# Changing an antibody Fv against a DUF5753 protein

The target was a DUF5753 domain-containing protein from Nocardiopsaceae, possibly just one domain of it. Its site combined helices and loops, with charged, polar and hydrophobic side chains close together. Every structure and outcome here came from computation rather than experiment.

Target sequence: MELHDPRVTYLRDLQRALADRQLGSKLAQTMHRGELTPTLCCDPYLGQAAVRVEDDQFTFLGVTTARVRVSVTRPEECVNELIRQRAGRTIST

Starting Fv: VH: EVQLQQSGPVLVKPGASVKISCKASGYDFTYYFMHWVRQSNGKSLEWIGRIFPVVGMASYKHNFKDKASLTVDKSSSTAYMELHSLTSEDSAVYYCARASFDYWGQGTTLTVSS VL: QAVVTQESALTTSPGETVTLTCRSSTGAGAGGQSANWVQEKPDHLFTGLIAGNTKLVPGVPARFSGSLIGDKAALTITGAQTEDEAIYFCALFHDNLNVFGGGTKLTVL

Structure prediction before any mutation:
């Protein structure tokens, strides 16, 4: 019996939203802060961004190395943010 | 509303190159792939390739890798396909289509005639 | 290289439910789950119907629906109308490539 991990379910939702936009990704286990962590590895069109789930948020590093967070209930918003960060559109803040 | 407006029909001789345009409006051009597809007299559709305007990265079906070159001009929200070394077998109607093929241009007829 | 197979022709009647299918010849389990459905009407009028297997394109009538069964994609028209007479293409996205099926000519009599 496979263990159910809600982070895997959320990352599969994101993977479907990416695929709707023809953006590829692979779900893998990667080492993050000393633990194997479910990670959605995006393709080169998104600069191979690595997306994880923390506290019911999709998280990934943005252009300025700041962490970007989007609710797991809004995978389409996360896709748009991945694209925005890839564009290098830095808003002076 | 999303609109894709293509350049007009083209008649050329074999060996020529042509550049077909696709001007997008009604959405953020940089956020969505633009595809190029052709339909020849057999009614079949052939996917040529796609470009992601945000980064200008393109990919092609293998048999079109040396035939087509895809570019974008983000400032005018326009995608371009240049077709090289044309033969009569390249005569077809060429379409641009957004992302998941949800919106299509009206088509550009290319006739290659000796 | 992958071949995407569709029924060449189907006939239905107004008010009937009809299902068109789309399948990859390579059994492309990885990535072969993303199907897009497109309608072609005279003269070369292409309209997107279904995006990402199931998402109805805005403005498309609700009688159209998309589904995925294993490595097959399906387009269902519930209560076909005479105006649905058209050619229907699927495109399967797999391994960073899109491959179009040969199209299904739907006749509504």
């Amino acid at each position: 019996m496979e263990l159910h991990d809600p982070r895997v379910t959320y990352l599969r939702d994101l993977q479907r939203a990416l695929a709707d936009r023809q953006l590829g990704s692979k779900l893998a286990q990667t080492m993050h802060r000393g633990e194997l962590t479910p990670t959605l590895c995006c393709d080169p069109y998104l600069g191979q961004a690595a997306v994880r789930v923390e506290d019911d948020q999709f998280t990934f590093l943005g252009v300025t190395t700041a962490r970007v967070r989007v609710s797991v209930t809004r995978p389409e918003e996360c896709v748009n943010e991945l694209i925005r960060q890839r564009a290098g559109r830095t808003i002076s803040t | 509303e999303v609109q894709l407006q293509q350049s007009g029909p083209v008649l050329v001789k074999p060996g020529a190159s042509v550049k077909i345009s696709c001007k997008a409006s009604g959405y953020d051009f940089t956020y969505y792939f633009m595809h190029w597809v052709r339909q020849s007299n057999g009614k079949s559709l052939e996917w040529i390739g796609r470009i992601f305007p945000v980064v200008g990265m393109a990919s092609y079906k293998h048999n079109f890798k040396d035939k087509a070159s895809l570019t974008v001009d983000k400032s005018s929200s326009t995608a371009y396909m240049e077709l090289h070394s044309l033969t009569s077998e390249d005569s077809a109607v060429y379409y641009c289509a957004r992302a998941s093929f949800d919106y299509w241009g009206q088509g550009t007829t290319l006739t290659v005639s000796s | 290289q992958a071949v995407v197979t569709q029924e060449s022709a189907l006939t239905t009647s107004p008010g009937e439910t009809v299902t068109l299918t789309c399948r990859s010849s390579t059994g492309a389990g990885a990535g072969g789950q993303s199907a897009n459905w497109v309608q072609e009407k005279p003269d070369h009028l292409f309209t997107g119907l279904i995006a990402g297997n199931t998402k109805l394109v805005p403005g498309v009538p609700a009688r159209f629906s998309g589904s995925l069964i294993g490595d097959k994609a399906a387009l269902t028209i519930t209560g076909a109308q005479t105006e649905d007479e058209a050619i229907y293409f699927c495109a399967l996205f797999h391994d960073n490539l899109n491959v179009f099926g040969g199209g299904t000519k739907l006749t509504v009599l």

H: and L: mark the antibody's heavy and light chains, and residues without a prefix belong to the target. Numbering is sequential along each chain, not by an antibody scheme.

Initially, H:Phe33 and H:Phe52 lay against Leu23 and Tyr45, while H:Arg50 and L:Asn98 hydrogen-bonded to Gln22. Each design was built on and compared with the best so far, called the reference.

## H:Phe52Leu and L:Gly52Arg

For H:Phe52Leu with L:Gly52Arg, the predicted binding verdict was unfavorable. The phenylalanine in CDR-H2 had spanned Leu23, Tyr45 and Ile83, whereas leucine reached only Tyr45. The CDR-L2 arginine rested against Asp20, and H:Ser100 lost its hydrogen bond to that residue's backbone. Reduced hydrophobic coverage was a plausible cost, but either change could have contributed.

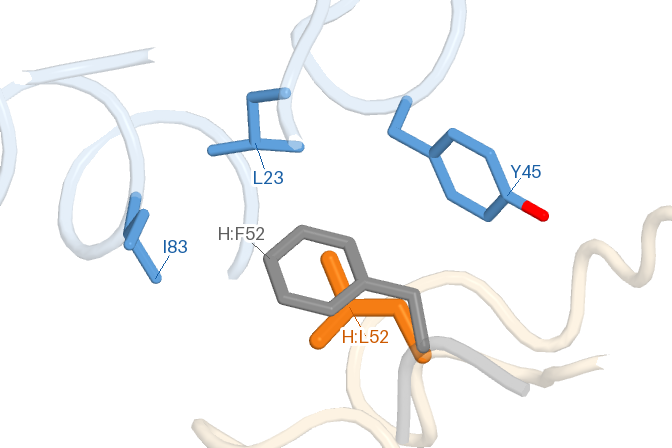
H:Phe52Leu, with the old side chain in gray, the new one in orange, and target residues Leu23, Tyr45 and Ile83 in blue. Only one of the repeated predictions is pictured each time, with dashes for its possible hydrogen bonds; the text counts only contacts that most of the models share.

## H:Tyr31Met and H:Ser59Lys

Grafting H:Tyr31Met and H:Ser59Lys onto the reference loosened its predicted grip. Methionine in CDR-H1 kept the contacts with Asn80 and Ile83 and added Arg84, but the backbone hydrogen bond to Arg21 disappeared. In CDR-H2, lysine only grazed Tyr45, where serine had made a hydrogen bond. The added packing apparently did not repay those losses.

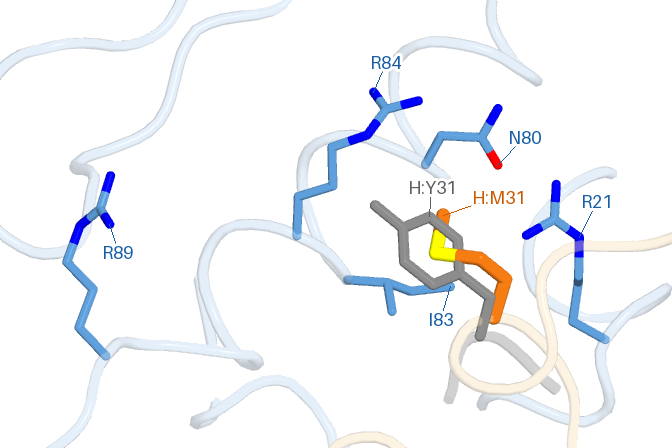
H:Tyr31Met near Arg21, Asn80, Ile83 and Arg84.

## H:Phe33Met and H:Ser59Arg

The H:Phe33Met and H:Ser59Arg mutant was expected to bind less avidly than the reference. Methionine in CDR-H1 retained Gln22 and Tyr45 but lost Leu23. Arginine, like lysine, failed to replace serine's bond to Tyr45, suggesting that long basic side chains fitted poorly there. Elsewhere, H:Ser100 gained packing against Asp20, and H:Tyr31 lost its backbone bond to Arg21.

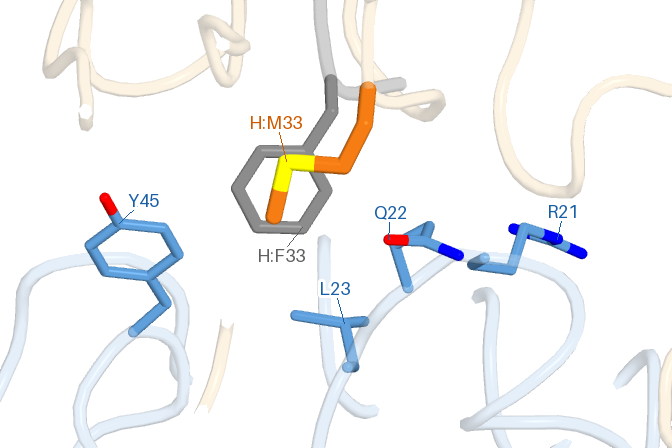
H:Phe33Met beside Gln22, Leu23 and Tyr45.

## H:Ala58Leu and L:Asn96Ile

Applied to the reference, H:Ala58Leu and L:Asn96Ile strongly disfavored predicted binding. The CDR-H2 alanine had only brushed Tyr45, as had the CDR-L3 asparagine with Asp43. The variant could not be placed reliably on the target, and those light contacts did not explain so large a drop.

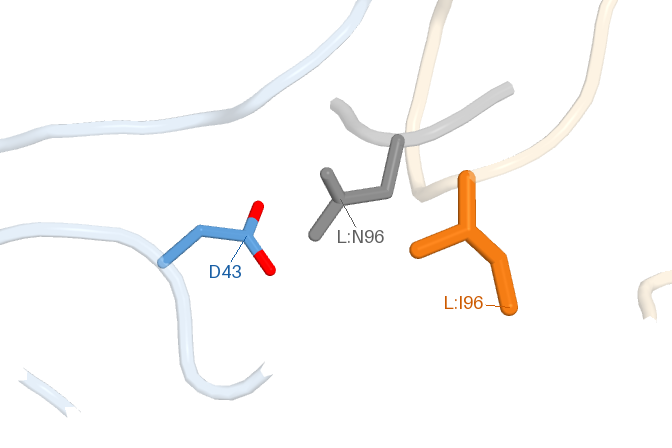
L:Asn96Ile with target Asp43.

## H:Phe52Asn

With H:Phe52Asn included, the binder was predicted to fall far short of the reference. No dependable binding pose emerged. A small polar amide is a poor substitute for a ring touching Leu23, Tyr45 and Ile83, so this single change suggested that the patch needed a hydrophobic partner.

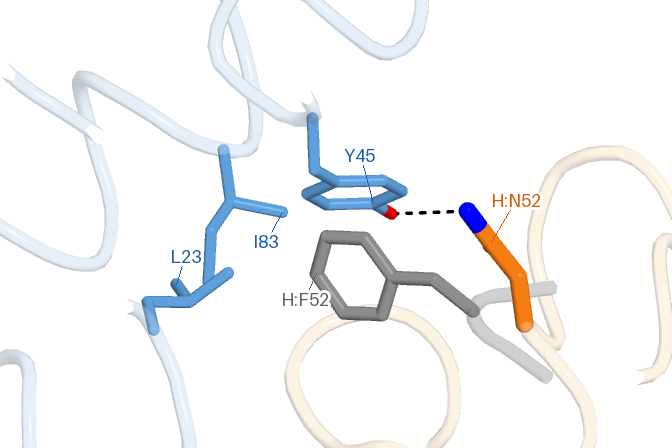
H:Phe52Asn with Leu23, Tyr45 and Ile83.

## H:Ala99Ser

The binder bearing H:Ala99Ser was modelled to engage the target far less tightly than the reference. This CDR-H3 alanine had scarcely met Gln22, and the variant's placement was uncertain. The contacts did not reveal why one added hydroxyl cost so much.

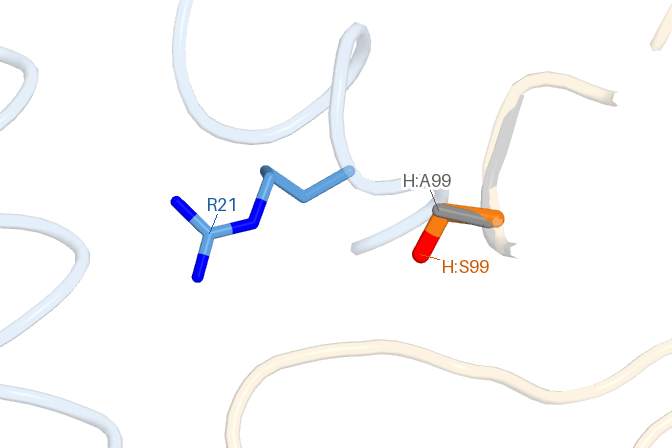
H:Ala99Ser near Arg21, with the variant laid onto the earlier design's pose.

## H:Tyr31Glu and L:Gly52Asn

For H:Tyr31Glu with L:Gly52Asn, the computed binding verdict was neutral. Glutamate kept Ile83 and formed a salt bridge with Arg84, but gave up Asn80 and the backbone bond to Arg21. Asparagine touched Ala19 and hydrogen-bonded to Asp20. Gains and losses may have cancelled, and the starting Fv remained the reference.

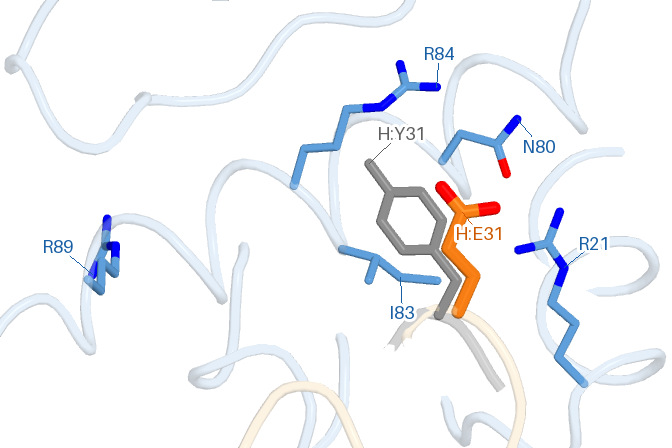
H:Tyr31Glu near Arg21, Asn80, Ile83 and Arg84.

## L:Ala30Asp and L:Gly31Ala

Adding L:Ala30Asp and L:Gly31Ala to the reference improved its predicted grip. Neither CDR-L1 position had made a lasting target contact. Now L:Ala31 rested against Gln15, while L:Asp30 still had no steady partner. The methyl group may have added packing and restrained the loop, and the negative charge may have suited this arginine-bearing helix, but their effects were not separated. Both changes were carried forward.

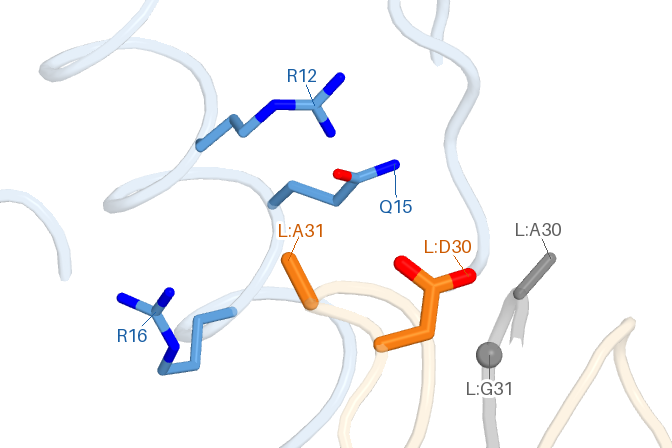
L:Gly31Ala and L:Ala30Asp near Arg12, Gln15 and Arg16, with the old binder laid onto the new pose.

## H:Phe52Tyr and L:Phe93Ala

The H:Phe52Tyr and L:Phe93Ala mutant was expected to bind far less avidly than the new reference. Tyrosine preserved the ring's contacts, by then Tyr45 and Ile83. In CDR-L3, however, phenylalanine had covered Ala19, Gln22 and Leu23, and alanine hardly reached Gln22.

H:Arg50 also lost its bond to the Gln22 backbone, H:Tyr31 lost its bond to Arg21, and H:His35 switched from packing against Gln22 to hydrogen bonding with it. Removing the light-chain ring seemed the likelier cause, though it was not tested alone.

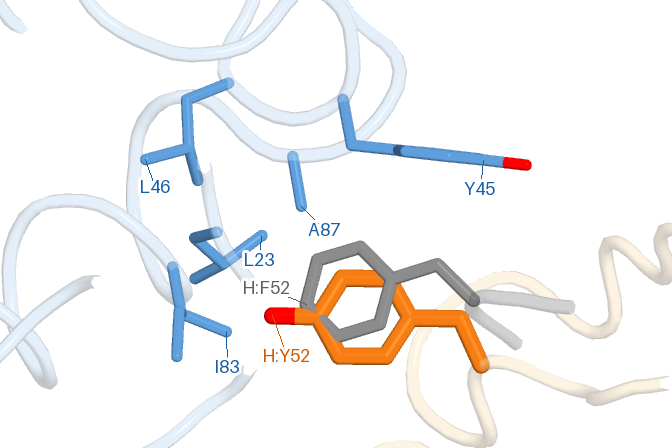
H:Phe52Tyr among Leu23, Tyr45, Leu46, Ile83 and Ala87.

## L:Ser34Asn

Introduced into the reference, L:Ser34Asn strongly disfavored computed binding. This CDR-L1 serine had touched Ala19 and hydrogen-bonded to Asp20, whereas asparagine bonded to the Ala19 backbone instead. The contacts of L:Ala31 with Gln15, H:Met57 with Pro44 and H:Ser59 with Tyr45 also vanished. Such scattered losses suggested that replacing the small hydroxyl side chain altered how the Fv sat.

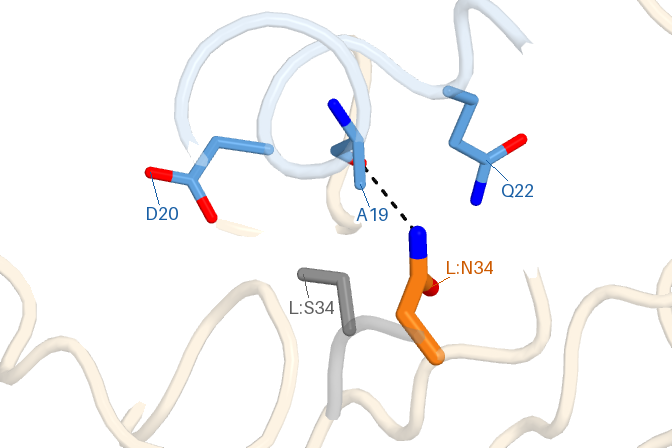
L:Ser34Asn beside Ala19, Asp20 and Gln22.

## H:Phe33Pro and L:Asn98His

With H:Phe33Pro and L:Asn98His included, the binder was predicted to underperform the reference by a wide margin. The phenylalanine had covered Gln22, Leu23 and Tyr45, and the CDR-L3 asparagine had bonded to Gln22. The new pose was too uncertain to read. Proline removed a ring and may have distorted the backbone, while histidine may have crowded Gln22.

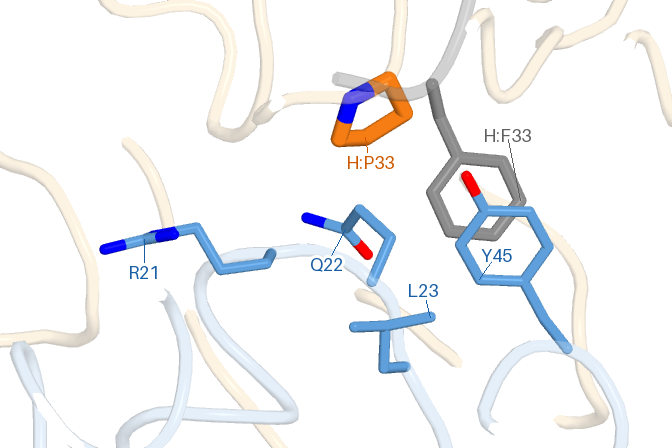
H:Phe33Pro with Arg21, Gln22, Leu23 and Tyr45.

## H:Tyr31Phe and L:Ser34Pro

The binder bearing H:Tyr31Phe and L:Ser34Pro was computed to hold the target much less tightly than the reference. Phenylalanine lay against Asn80, Ile83 and Arg84 without the backbone bond to Arg21. Proline kept Ala19 but could not donate a hydrogen bond to Asp20. The Gln15 and Pro44 contacts disappeared, as with L:Ser34Asn, again pointing to the serine's importance. L:Phe93 also lost Ala19.

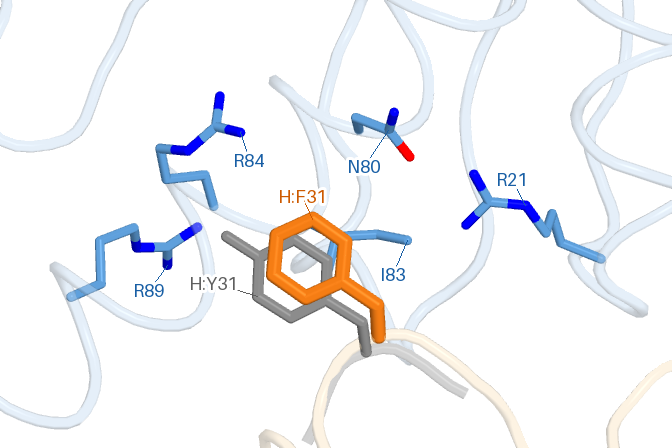
H:Tyr31Phe near Arg21, Asn80, Ile83 and Arg84.

## H:Asp28Asn and H:Val54Leu

For H:Asp28Asn with H:Val54Leu, the predicted binding verdict was favorable. In CDR-H2, valine had touched only Ala87, and the longer leucine reached Arg86 too. H:Tyr31 gained Ala87, while H:Phe52 lost Ile83.

H:Asp28 in CDR-H1 had formed a salt bridge with Arg89 in the starting Fv, but had no stable partner in this reference, and neither did asparagine. Broader packing along the helix was the more visible explanation, although only the pair was tested. Both changes joined the reference.

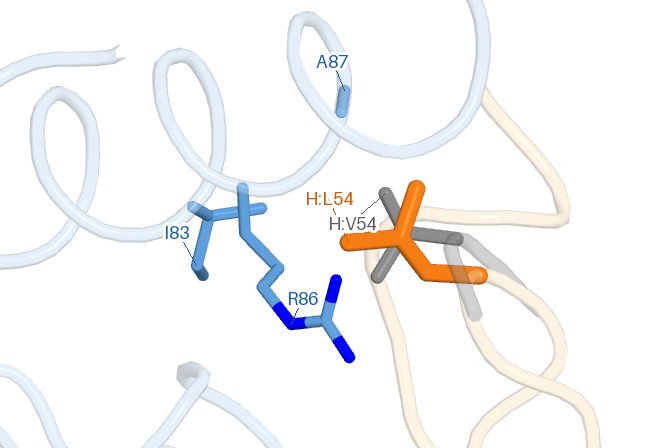
H:Val54Leu beside Ile83, Arg86 and Ala87.

## H:Gly56Ser

Grafting H:Gly56Ser onto the reference left its predicted grip essentially unchanged. Neither residue at this CDR-H2 position made a persistent target contact, which probably explained the tolerance. The change was not kept.

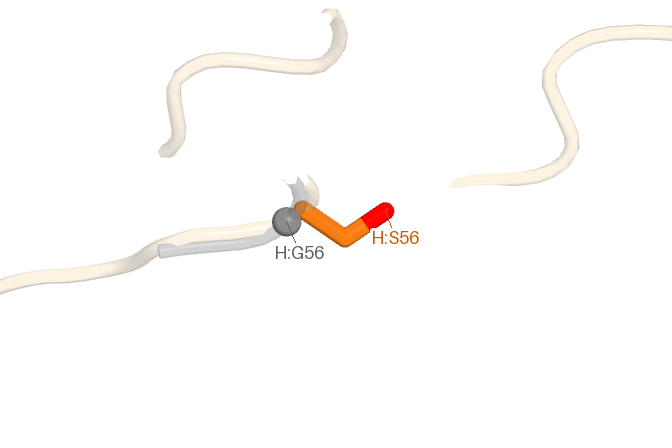
H:Gly56Ser, with no target residue close enough to be drawn.

## H:Tyr31Trp and H:Ser100Thr

The H:Tyr31Trp and H:Ser100Thr mutant was expected to bind less avidly than the reference. Tryptophan retained Ile83 and the backbone bond to Arg21, exchanging Ala87 for Asn80 and Arg84. In CDR-H3, threonine merely skimmed Asp20, as serine did by then. These contacts did not clearly explain the decline.

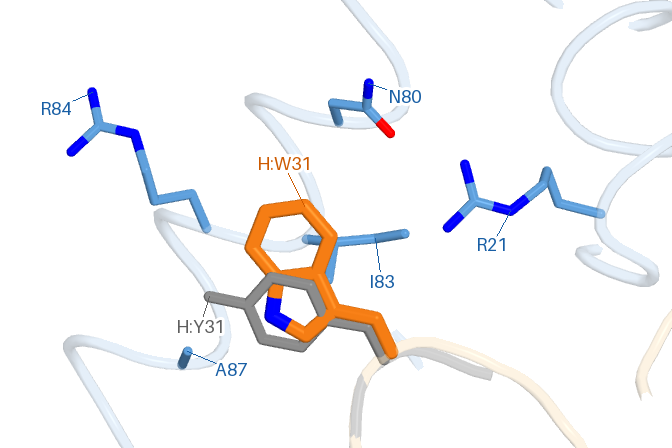
H:Tyr31Trp near Arg21, Asn80, Ile83, Arg84 and Ala87.

## H:Ala99Asp

Applied to the reference, H:Ala99Asp favored predicted binding. Where alanine had only brushed Gln22, aspartate lay against Arg21, formed a salt bridge with it and made a backbone hydrogen bond to Gln22. Charge pairing probably supplied a benefit that neutral serine could not, although serine had been tried in an earlier background. The change was carried forward.

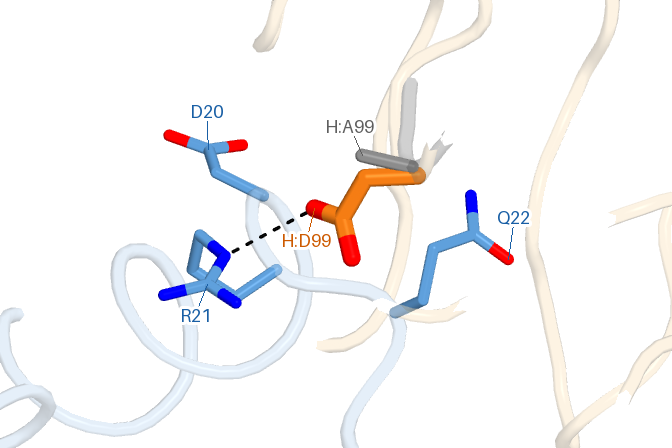
H:Ala99Asp beside Asp20, Arg21 and Gln22.

## L:Gly52Arg

With L:Gly52Arg included on its own, the binder was predicted to underperform the reference. Arginine pressed against Asp20, which glycine had hardly reached, but formed no salt bridge. Its bulk or unpaired charge may have been costly, since the smaller, neutral asparagine had been tolerated as part of a pair.

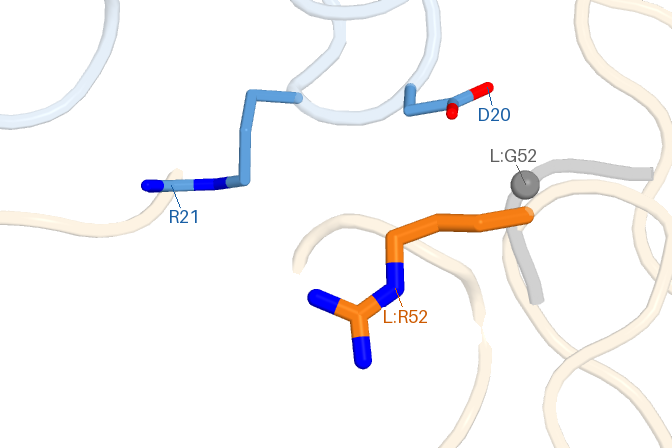
L:Gly52Arg near Asp20 and Arg21.

## L:Asn98Ser

The binder bearing L:Asn98Ser was modelled to engage the target about as tightly as the reference. The shorter serine lost the hydrogen bond to Gln22, which also lost its packing with H:His35 and one bond from H:Arg50. The contacts did not explain why these losses cost so little. The change was not retained.

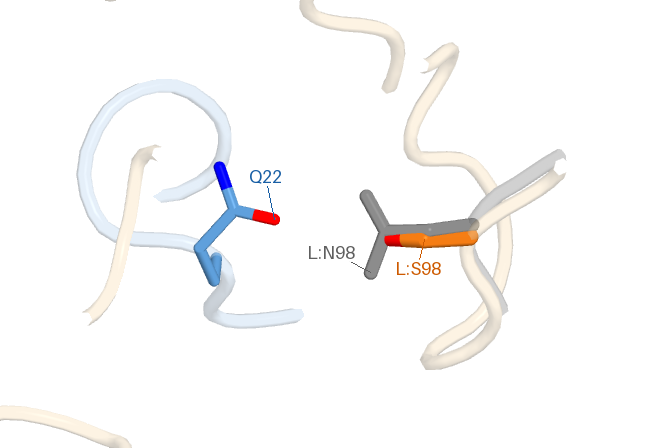
L:Asn98Ser beside Gln22.

## The final design

The best design carried H:Asp28Asn, H:Val54Leu, H:Ala99Asp, L:Ala30Asp and L:Gly31Ala. It was predicted to bind far better than the starting Fv, with a confidently modelled interface.

Final Fv: VH: EVQLQQSGPVLVKPGASVKISCKASGYNFTYYFMHWVRQSNGKSLEWIGRIFPLVGMASYKHNFKDKASLTVDKSSSTAYMELHSLTSEDSAVYYCARDSFDYWGQGTTLTVSS VL: QAVVTQESALTTSPGETVTLTCRSSTGAGDAGQSANWVQEKPDHLFTGLIAGNTKLVPGVPARFSGSLIGDKAALTITGAQTEDEAIYFCALFHDNLNVFGGGTKLTVL

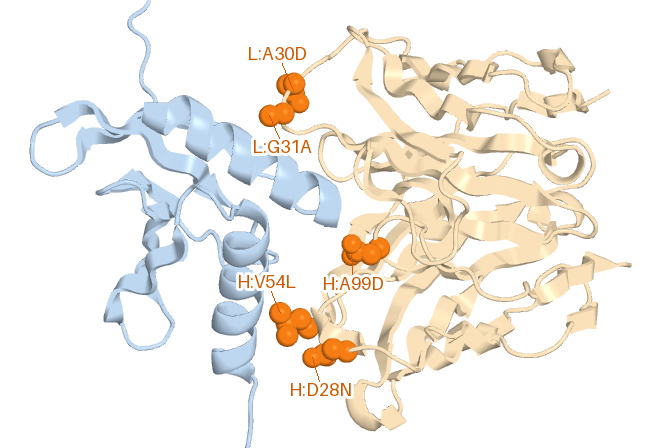
The final complex, with the target in pale blue, the binder in pale orange and the side chains that differ from the start as orange spheres.

## What this target wanted from a binder

The predictions favored an aromatic core, with H:Phe33, H:Phe52 and L:Phe93 together covering Ala19, Gln22, Leu23 and Tyr45. Around it, they favored matched polar partners: an aspartate at H:99 for Arg21 and a serine at L:34 for Asp20. The final model also paired H:Arg50 with Gln22, H:Ser59 with Tyr45, L:Asn96 with Gly24 and Asp43, and L:Lys55 with Asp20 and Glu76.

At the edges, the favored designs added modest hydrophobic bulk, with H:Leu54 against Arg86 and Ala87, and L:Ala31 against Arg12, Gln15 and Arg16, though each arrived with a second change. No design replacing H:Tyr31 improved on its reference, while H:56 and L:98 tolerated serine.

The clearest things to avoid, each predicted to weaken binding on its own, were asparagine at H:52 or L:34, serine at H:99 and arginine at L:52. Paired changes also argued, less directly, against removing the rings at H:33 and L:93 or placing a long basic side chain at H:59.